The starting design is a 94-residue minibinder that rests its fourth and fifth helices against the Rho-binding antiterminator of an unclassified Glaciecola.

Target sequence: MITCKAHDYLEIACMYRLRVRLYMLNGDLIEGLALDTTRTVDNQEAILLERDHDPIKIALIGIESMESITHNSYFSKVDISRV

Starting design: MSRIEEALRNNDEDEFAEAYFEEFVRNGGRLSRESFEAIVRYAAERGGKDPEEVKEQINFYLEFLRDVDFEDEDTRRRFYKKQKRFFDYITKNQ

Backbone model:
Amino acid sequence: MITCKAHDYLEIACMYRLRVRLYMLNGDLIEGLALDTTRTVDNQEAILLERDHDPIKIALIGIESMESITHNSYFSKVDISRV
Amino acid sequence: MSRIEEALRNNDEDEFAEAYFEEFVRNGGRLSRESFEAIVRYAAERGGKDPEEVKEQINFYLEFLRDVDFEDEDTRRRFYKKQKRFFDYITKNQ
């Protein structure tokens, strides 16, 4: 349930190396530098974040919204999952 | 007929992405009018998509590229990835 616009925002975050805050559907809050879009070992679409030199893959379907901590002219906060 | 329209006719995803990038570079960050209209027409006729939504999606993504060095290889890779995803969207009948 990831829209074309949601994918574009994720790619923009990676392209410009934005620091982002992910609001997870389970209520968790994850912050990090957007590195790339990739897939998990179980083949789910994911974003790769760098946190304290420890990259982590986060499945897109688990993300409710993404907020940019890095100031930019493209977005402040955007919805990712439409459930 | 533009390369983009030919790629759409031939259902050629790789050629579509490559032709799209070529026009993007040649036209200073835009598509030719002919290619833009061909994409919208094919998305509506083949993909069953709303023409106005397709136009918005094209313009939305291109607008984000105004500050990007499109000769950068990482940027090019992401552009191709996006256009292949877009090709799938516009050619699927939903």

On binder helix 4, F60, F64 and L65 cover target D8, Y9, I12, M15 and Y74. Helix 5 is more polar, with R77, R78, K81 and K82 forming salt bridges among target D8, E11 and D36. All structures and outcomes here are computational predictions, not laboratory measurements. Substitutions are always in the binder.

The first variant, F60G with R78Q, is predicted to diminish binding. It cannot be placed reliably on the target, so only the old contacts offer clues. Glycine removes the ring lying on target D8 and Y9, and glutamine lacks the charge that pairs with target E11 and D36. Either loss could matter.

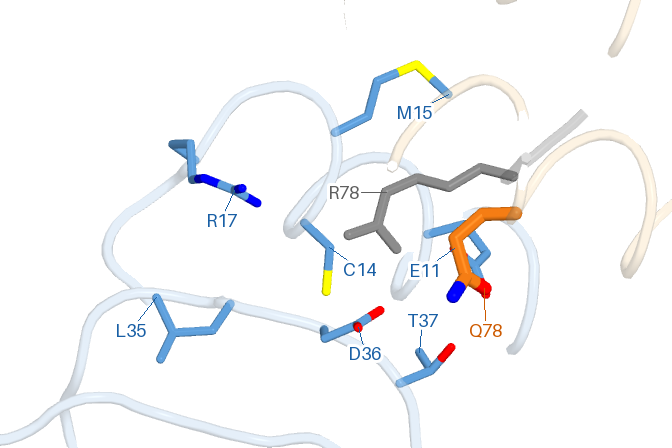
R78Q laid onto the earlier design's pose, with the old side chain gray, the new one orange and target residues, including E11 and D36, blue. In every panel, a dashed line is a polar contact in that particular model; a bond that most other predictions lack is treated as absent in the text.

With F60I, F64L and L65F, predicted affinity decreases, and again no dependable pose emerges. These positions stay hydrophobic, which suggests that the surface around target Y9, I12 and M15 needs particular shapes as well as nonpolar character.

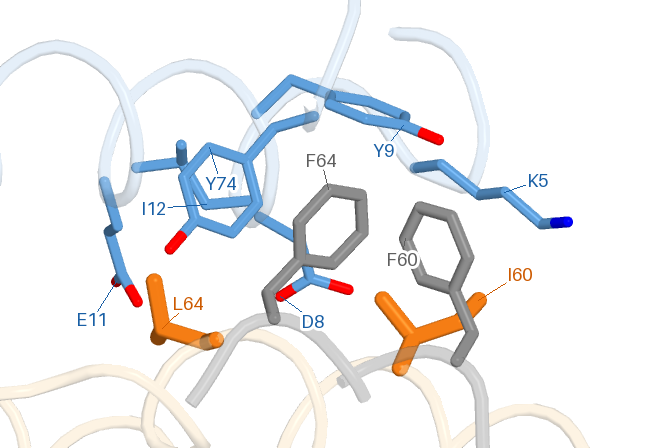
F64L and F60I beside target D8, Y9, I12 and Y74.

The combination F64M, V68P and T75I is expected to hurt. Its placement is uncertain. Methionine gives up the aromatic face against target I12 and Y74, while proline may distort the loop that meets target M15 and Y16.

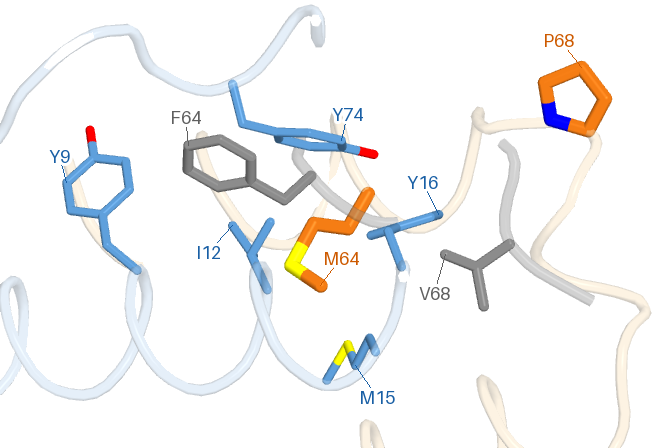
F64M and V68P with target I12, M15, Y16 and Y74.

F70Y together with K82I is predicted to boost binding greatly. Binder position 82 trades its salt bridge with target D8 for packing against target E11, and D8 now accepts hydrogen bonds from binder Q57 and Y61. Removing the lysine may free that carboxylate for helix 4. Binder V68 slips off target M15. The new Y70 makes no lasting contact, though an indirect contribution remains possible. This becomes the working design.

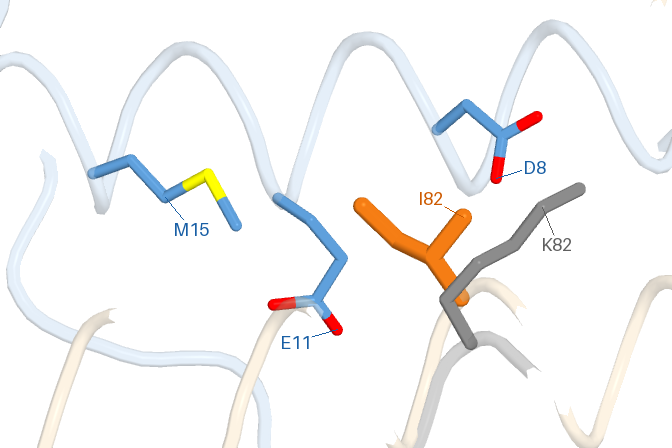
K82I near target D8, E11 and M15.

Predicted affinity is much lower with F64Q, I82K and R85D. The complex is too uncertain to read, but the variant makes the side chain over target I12 polar, restores the lysine just removed, and puts a negative charge where binder R85 pairs with target E45.

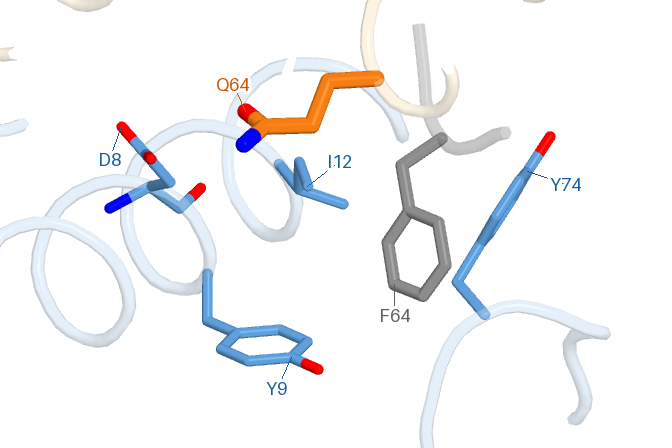
F64Q overlaid on the earlier design's pose, with target D8, Y9, I12 and Y74.

V68L alone is expected to enhance affinity. In this binder loop, valine reaches only target Y16, whereas leucine lies against target M15 as well. Its extra carbon probably lets it cover more of this nonpolar patch. The working design takes on L68.

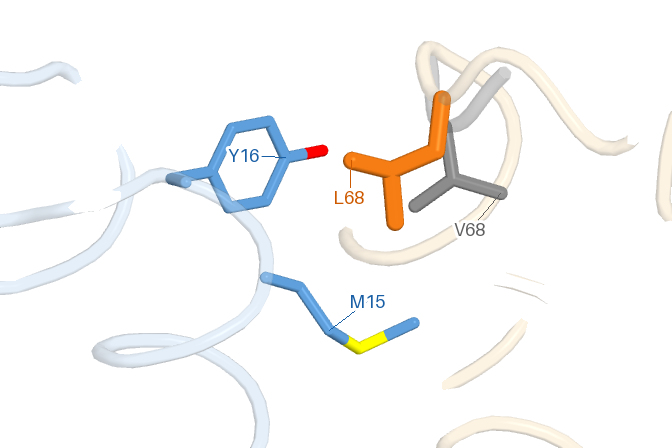
V68L beside target M15 and Y16.

For L65K, R77S and F86Q, predicted affinity decreases sharply. Binder L65 covers target I12 and M15, R77 pairs with target D36, and F86 grazes target C4, but none of their replacements holds a contact. New salt bridges from binder K81 and R85 apparently cannot compensate, and binder Q57 also loses its hydrogen bond to target D8.

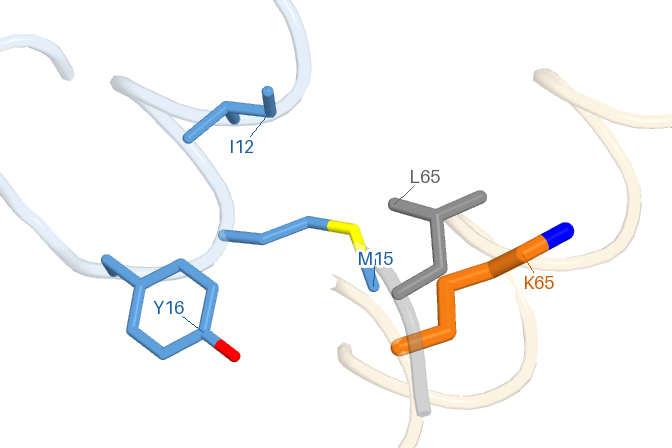
L65K with target I12, M15 and Y16.

D67S with F79V is expected to reduce affinity substantially, and no reliable arrangement is found. In the working design, D67 hydrogen-bonds to target Y74, while F79 only brushes target M15. Such modest contacts do not readily explain so large a change.

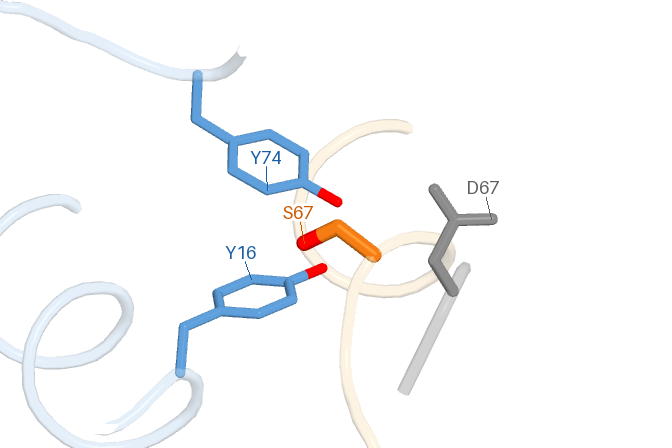
D67S superimposed on the earlier design's pose, near target Y16 and Y74.

Q57S and F64A are predicted to diminish binding strongly. Serine loses the hydrogen bond to target D8, probably for lack of reach. Alanine keeps the backbone hydrogen bond to target Y16 and still touches target Y74, but no longer covers target Y9 and I12. Neighbouring binder residues F60 and L65 also shed some packing.

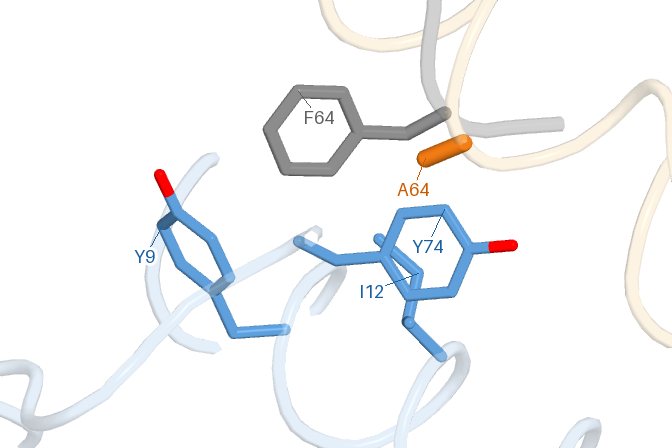
F64A with target Y9, I12 and Y74.

The pair R85T and F86M is expected to hurt considerably. There is no trustworthy pose to inspect, but a short, neutral threonine cannot reproduce the arginine's salt bridge to target E45 and may not reach target H7. Binder F86 has little target contact to lose, though it could support the fold.

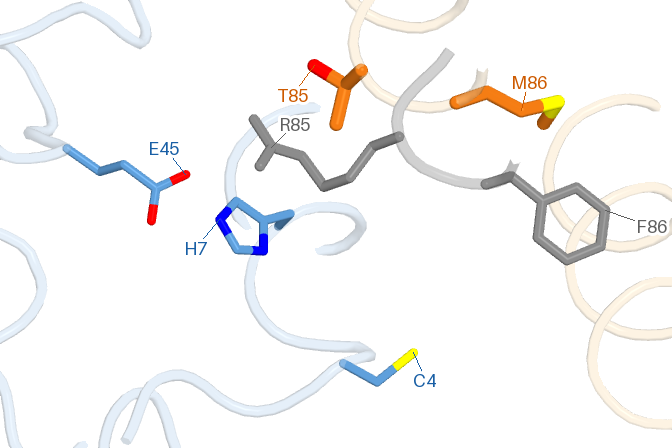
R85T and F86M near target C4, H7 and E45.

With E5L, D74Y and T75L, predicted affinity increases. Binder D74 and T75 merely skim the target. The new tyrosine packs against target C14 and hydrogen-bonds to the backbone of target C14 and L35, where binder R78 gives up contacts. Binder L75 and Y70 settle onto target M15, while binder D67 loses its hydrogen bond and L5 stays off the interface. The added packing is a plausible source of the gain, though no substitution is tested alone. All three enter the working design.

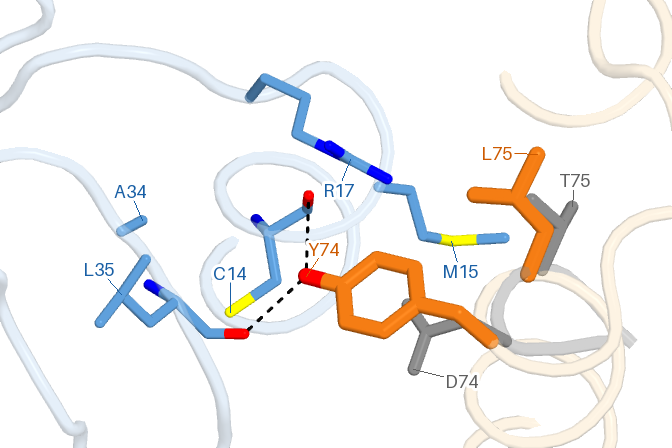
D74Y and T75L with target C14, M15, R17 and L35.

L68F plus L75M is expected to reduce affinity. Both new side chains still meet target M15, but phenylalanine loses target Y16, and binder Y70 comes away from M15. Leucine may fit across M15 and Y16 better than a flat ring, so extra size at position 68 seems useful only up to a point.

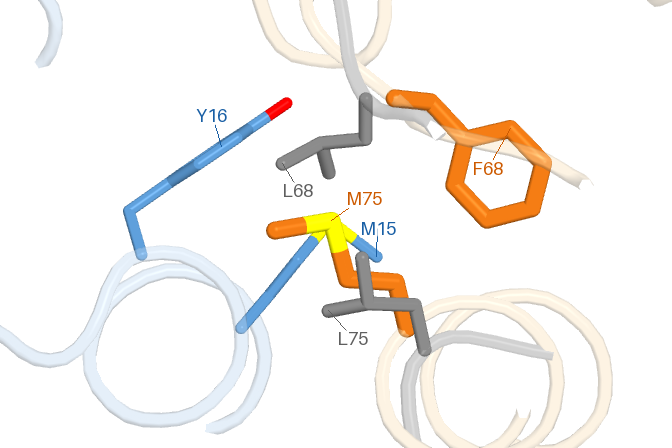
L68F and L75M beside target M15 and Y16.

Predicted affinity is far lower for Q57P, D67N and K81L, and the binding mode is unresolved. Proline removes the amide that bonds to target D8 and may disrupt helix 4. Leucine can supply neither the lysine's salt bridge to target D36 nor its hydrogen bonds to target T37.

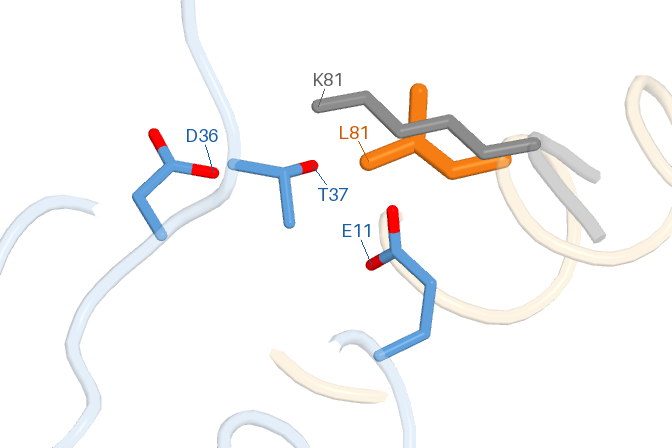
K81L placed on the earlier design's pose, with target E11, D36 and T37.

F64M with L75F is predicted to diminish binding markedly. Yet methionine keeps target Y9, I12, Y16 and Y74 as partners, and phenylalanine stays on target M15. Elsewhere, binder Y70 and Y89 lose packing while I82 and R85 gain it. These contacts leave the size of the drop unexplained.

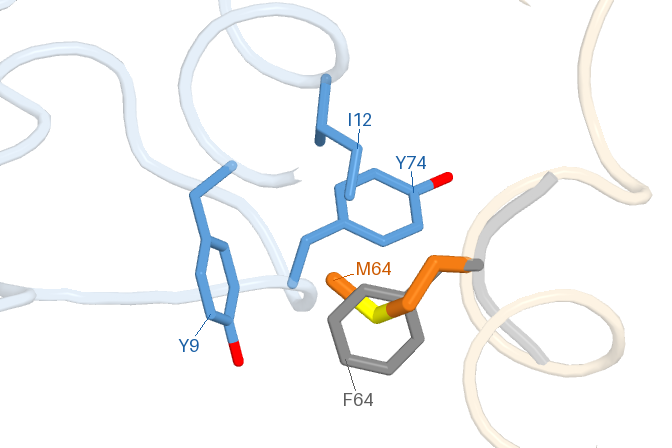
F64M against target Y9, I12 and Y74.

When F60H and L65F are introduced, predicted affinity decreases steeply. Binder F60 spreads over target D8, Y9 and I12, whereas the smaller, more polar histidine only grazes target K5. Phenylalanine at 65 retains target M15 but loses I12, and binder L68 leaves target Y16. The hydrophobic face appears to seat less well overall.

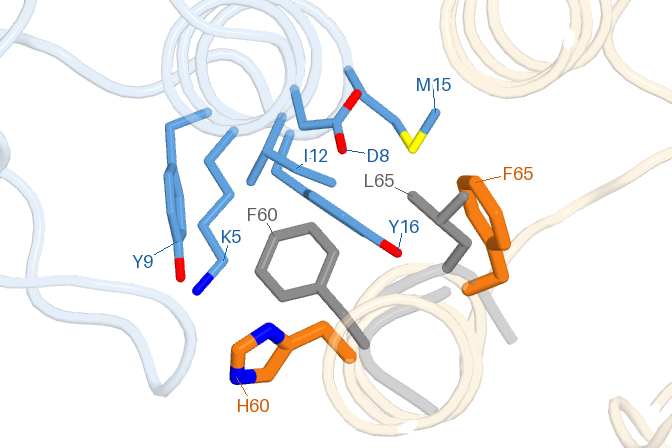
F60H and L65F with target K5, D8, Y9, I12 and M15.

A44V and Y80F are expected to help. Neither position contacts the target consistently, before or after. Target D8 passes from binder F60 to F64, while F64 loses target Y9 and binder Y70 leaves target M15. These shifts do not explain the gain, which might instead come from packing within the binder. Both substitutions stay in the working design.

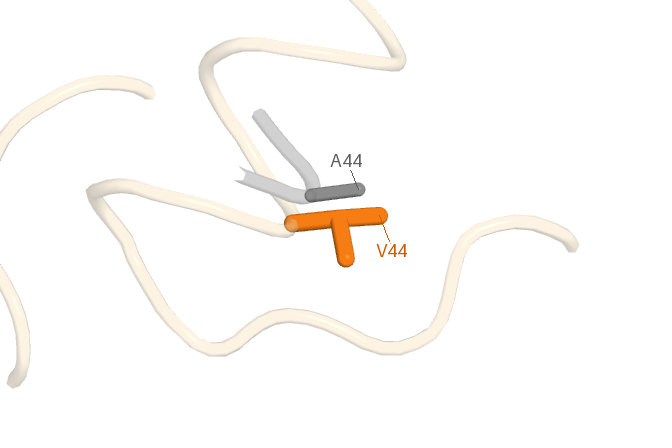
A44V, with no target residue close enough to be drawn.

R77W on its own is expected to reduce affinity severely. The salt bridge to target D36 disappears, and tryptophan finds no stable partner. Over on helix 4, binder F60 also loses target K5, Y9 and I12, suggesting that the arginine helps hold the whole binder in position.

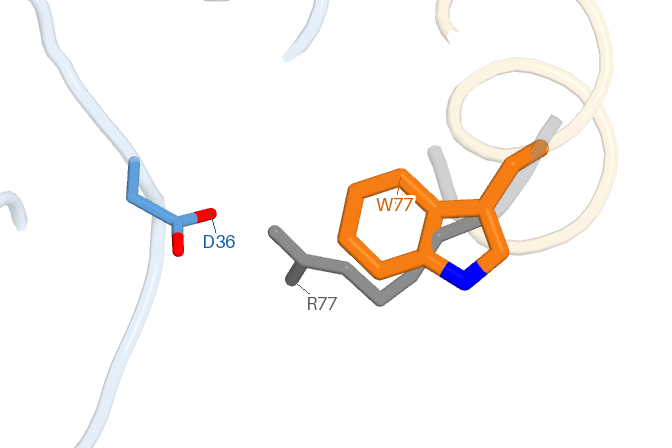
R77W near target D36.

With F60I and K81G, predicted affinity is much lower. Isoleucine scarcely reaches target Y9, where the ring spans target K5, Y9 and I12. Glycine abandons target D36 and T37, and binder R77 loses its salt bridge too. Both helices are affected, so neither substitution can be singled out.

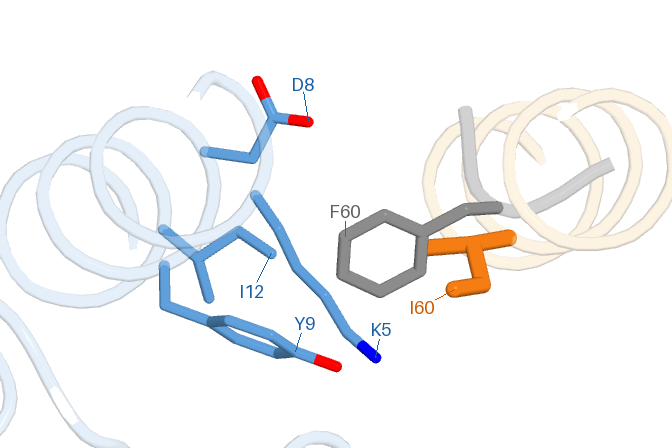
F60I beside target K5, D8, Y9 and I12.

F79R and R85N are predicted to diminish binding substantially. Asparagine hydrogen-bonds to target D8 but gives up target H7 and the salt bridge to target E45, and binder Y61 loses its hold on D8. Length and positive charge probably matter at 85. Position 79 remains at the fringe of target M15, although a charge there could disturb the binder itself.

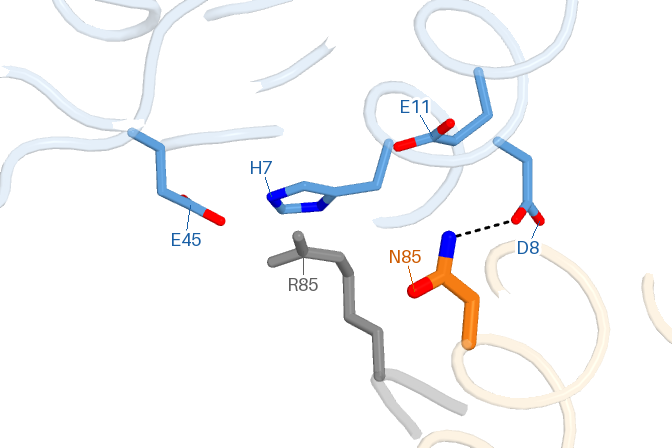
R85N with target H7, D8, E11 and E45.

The best design overall carries E5L, A44V, V68L, F70Y, D74Y, T75L, Y80F and K82I. Its predicted affinity is far higher than that of the starting design, and its interface is modelled with confidence.

Final design: MSRILEALRNNDEDEFAEAYFEEFVRNGGRLSRESFEAIVRYAVERGGKDPEEVKEQINFYLEFLRDLDYEDEYLRRRFFKIQKRFFDYITKNQ

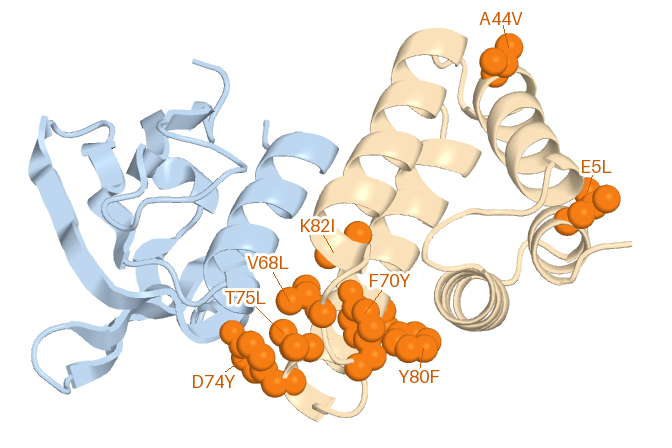
The whole final complex, with the target pale blue, the binder pale orange and side chains that differ from the start as orange spheres.

The predictions favor a binder that closely covers target Y9, I12, M15 and Y16 with hydrophobic side chains: phenylalanines at binder 60 and 64, and leucines at 65, 68 and 75. Beside this patch, the preferred design uses a tyrosine at binder 74 to reach the backbone of target C14 and L35. It meets target D8 with the neutral hydrogen-bond donors Q57 and Y61, and lays isoleucine 82 against target E11.

Along helix 5, the predictions favor long, positively charged side chains. Binder R77, R78 and K81 gather around target E11, D36 and T37, while R85 reaches target H7 and E45. The evidence is most direct for L68 and R77, since the other positions change only in combination.

The changes to avoid, by these predictions, are shrinking or replacing the rings at 60 and 64, putting polar groups on the hydrophobic face, and removing the positive charges facing target D36 and E45. Variants that swap the interface leucines for phenylalanine, or bring glycine or proline into contact positions, are also disfavored.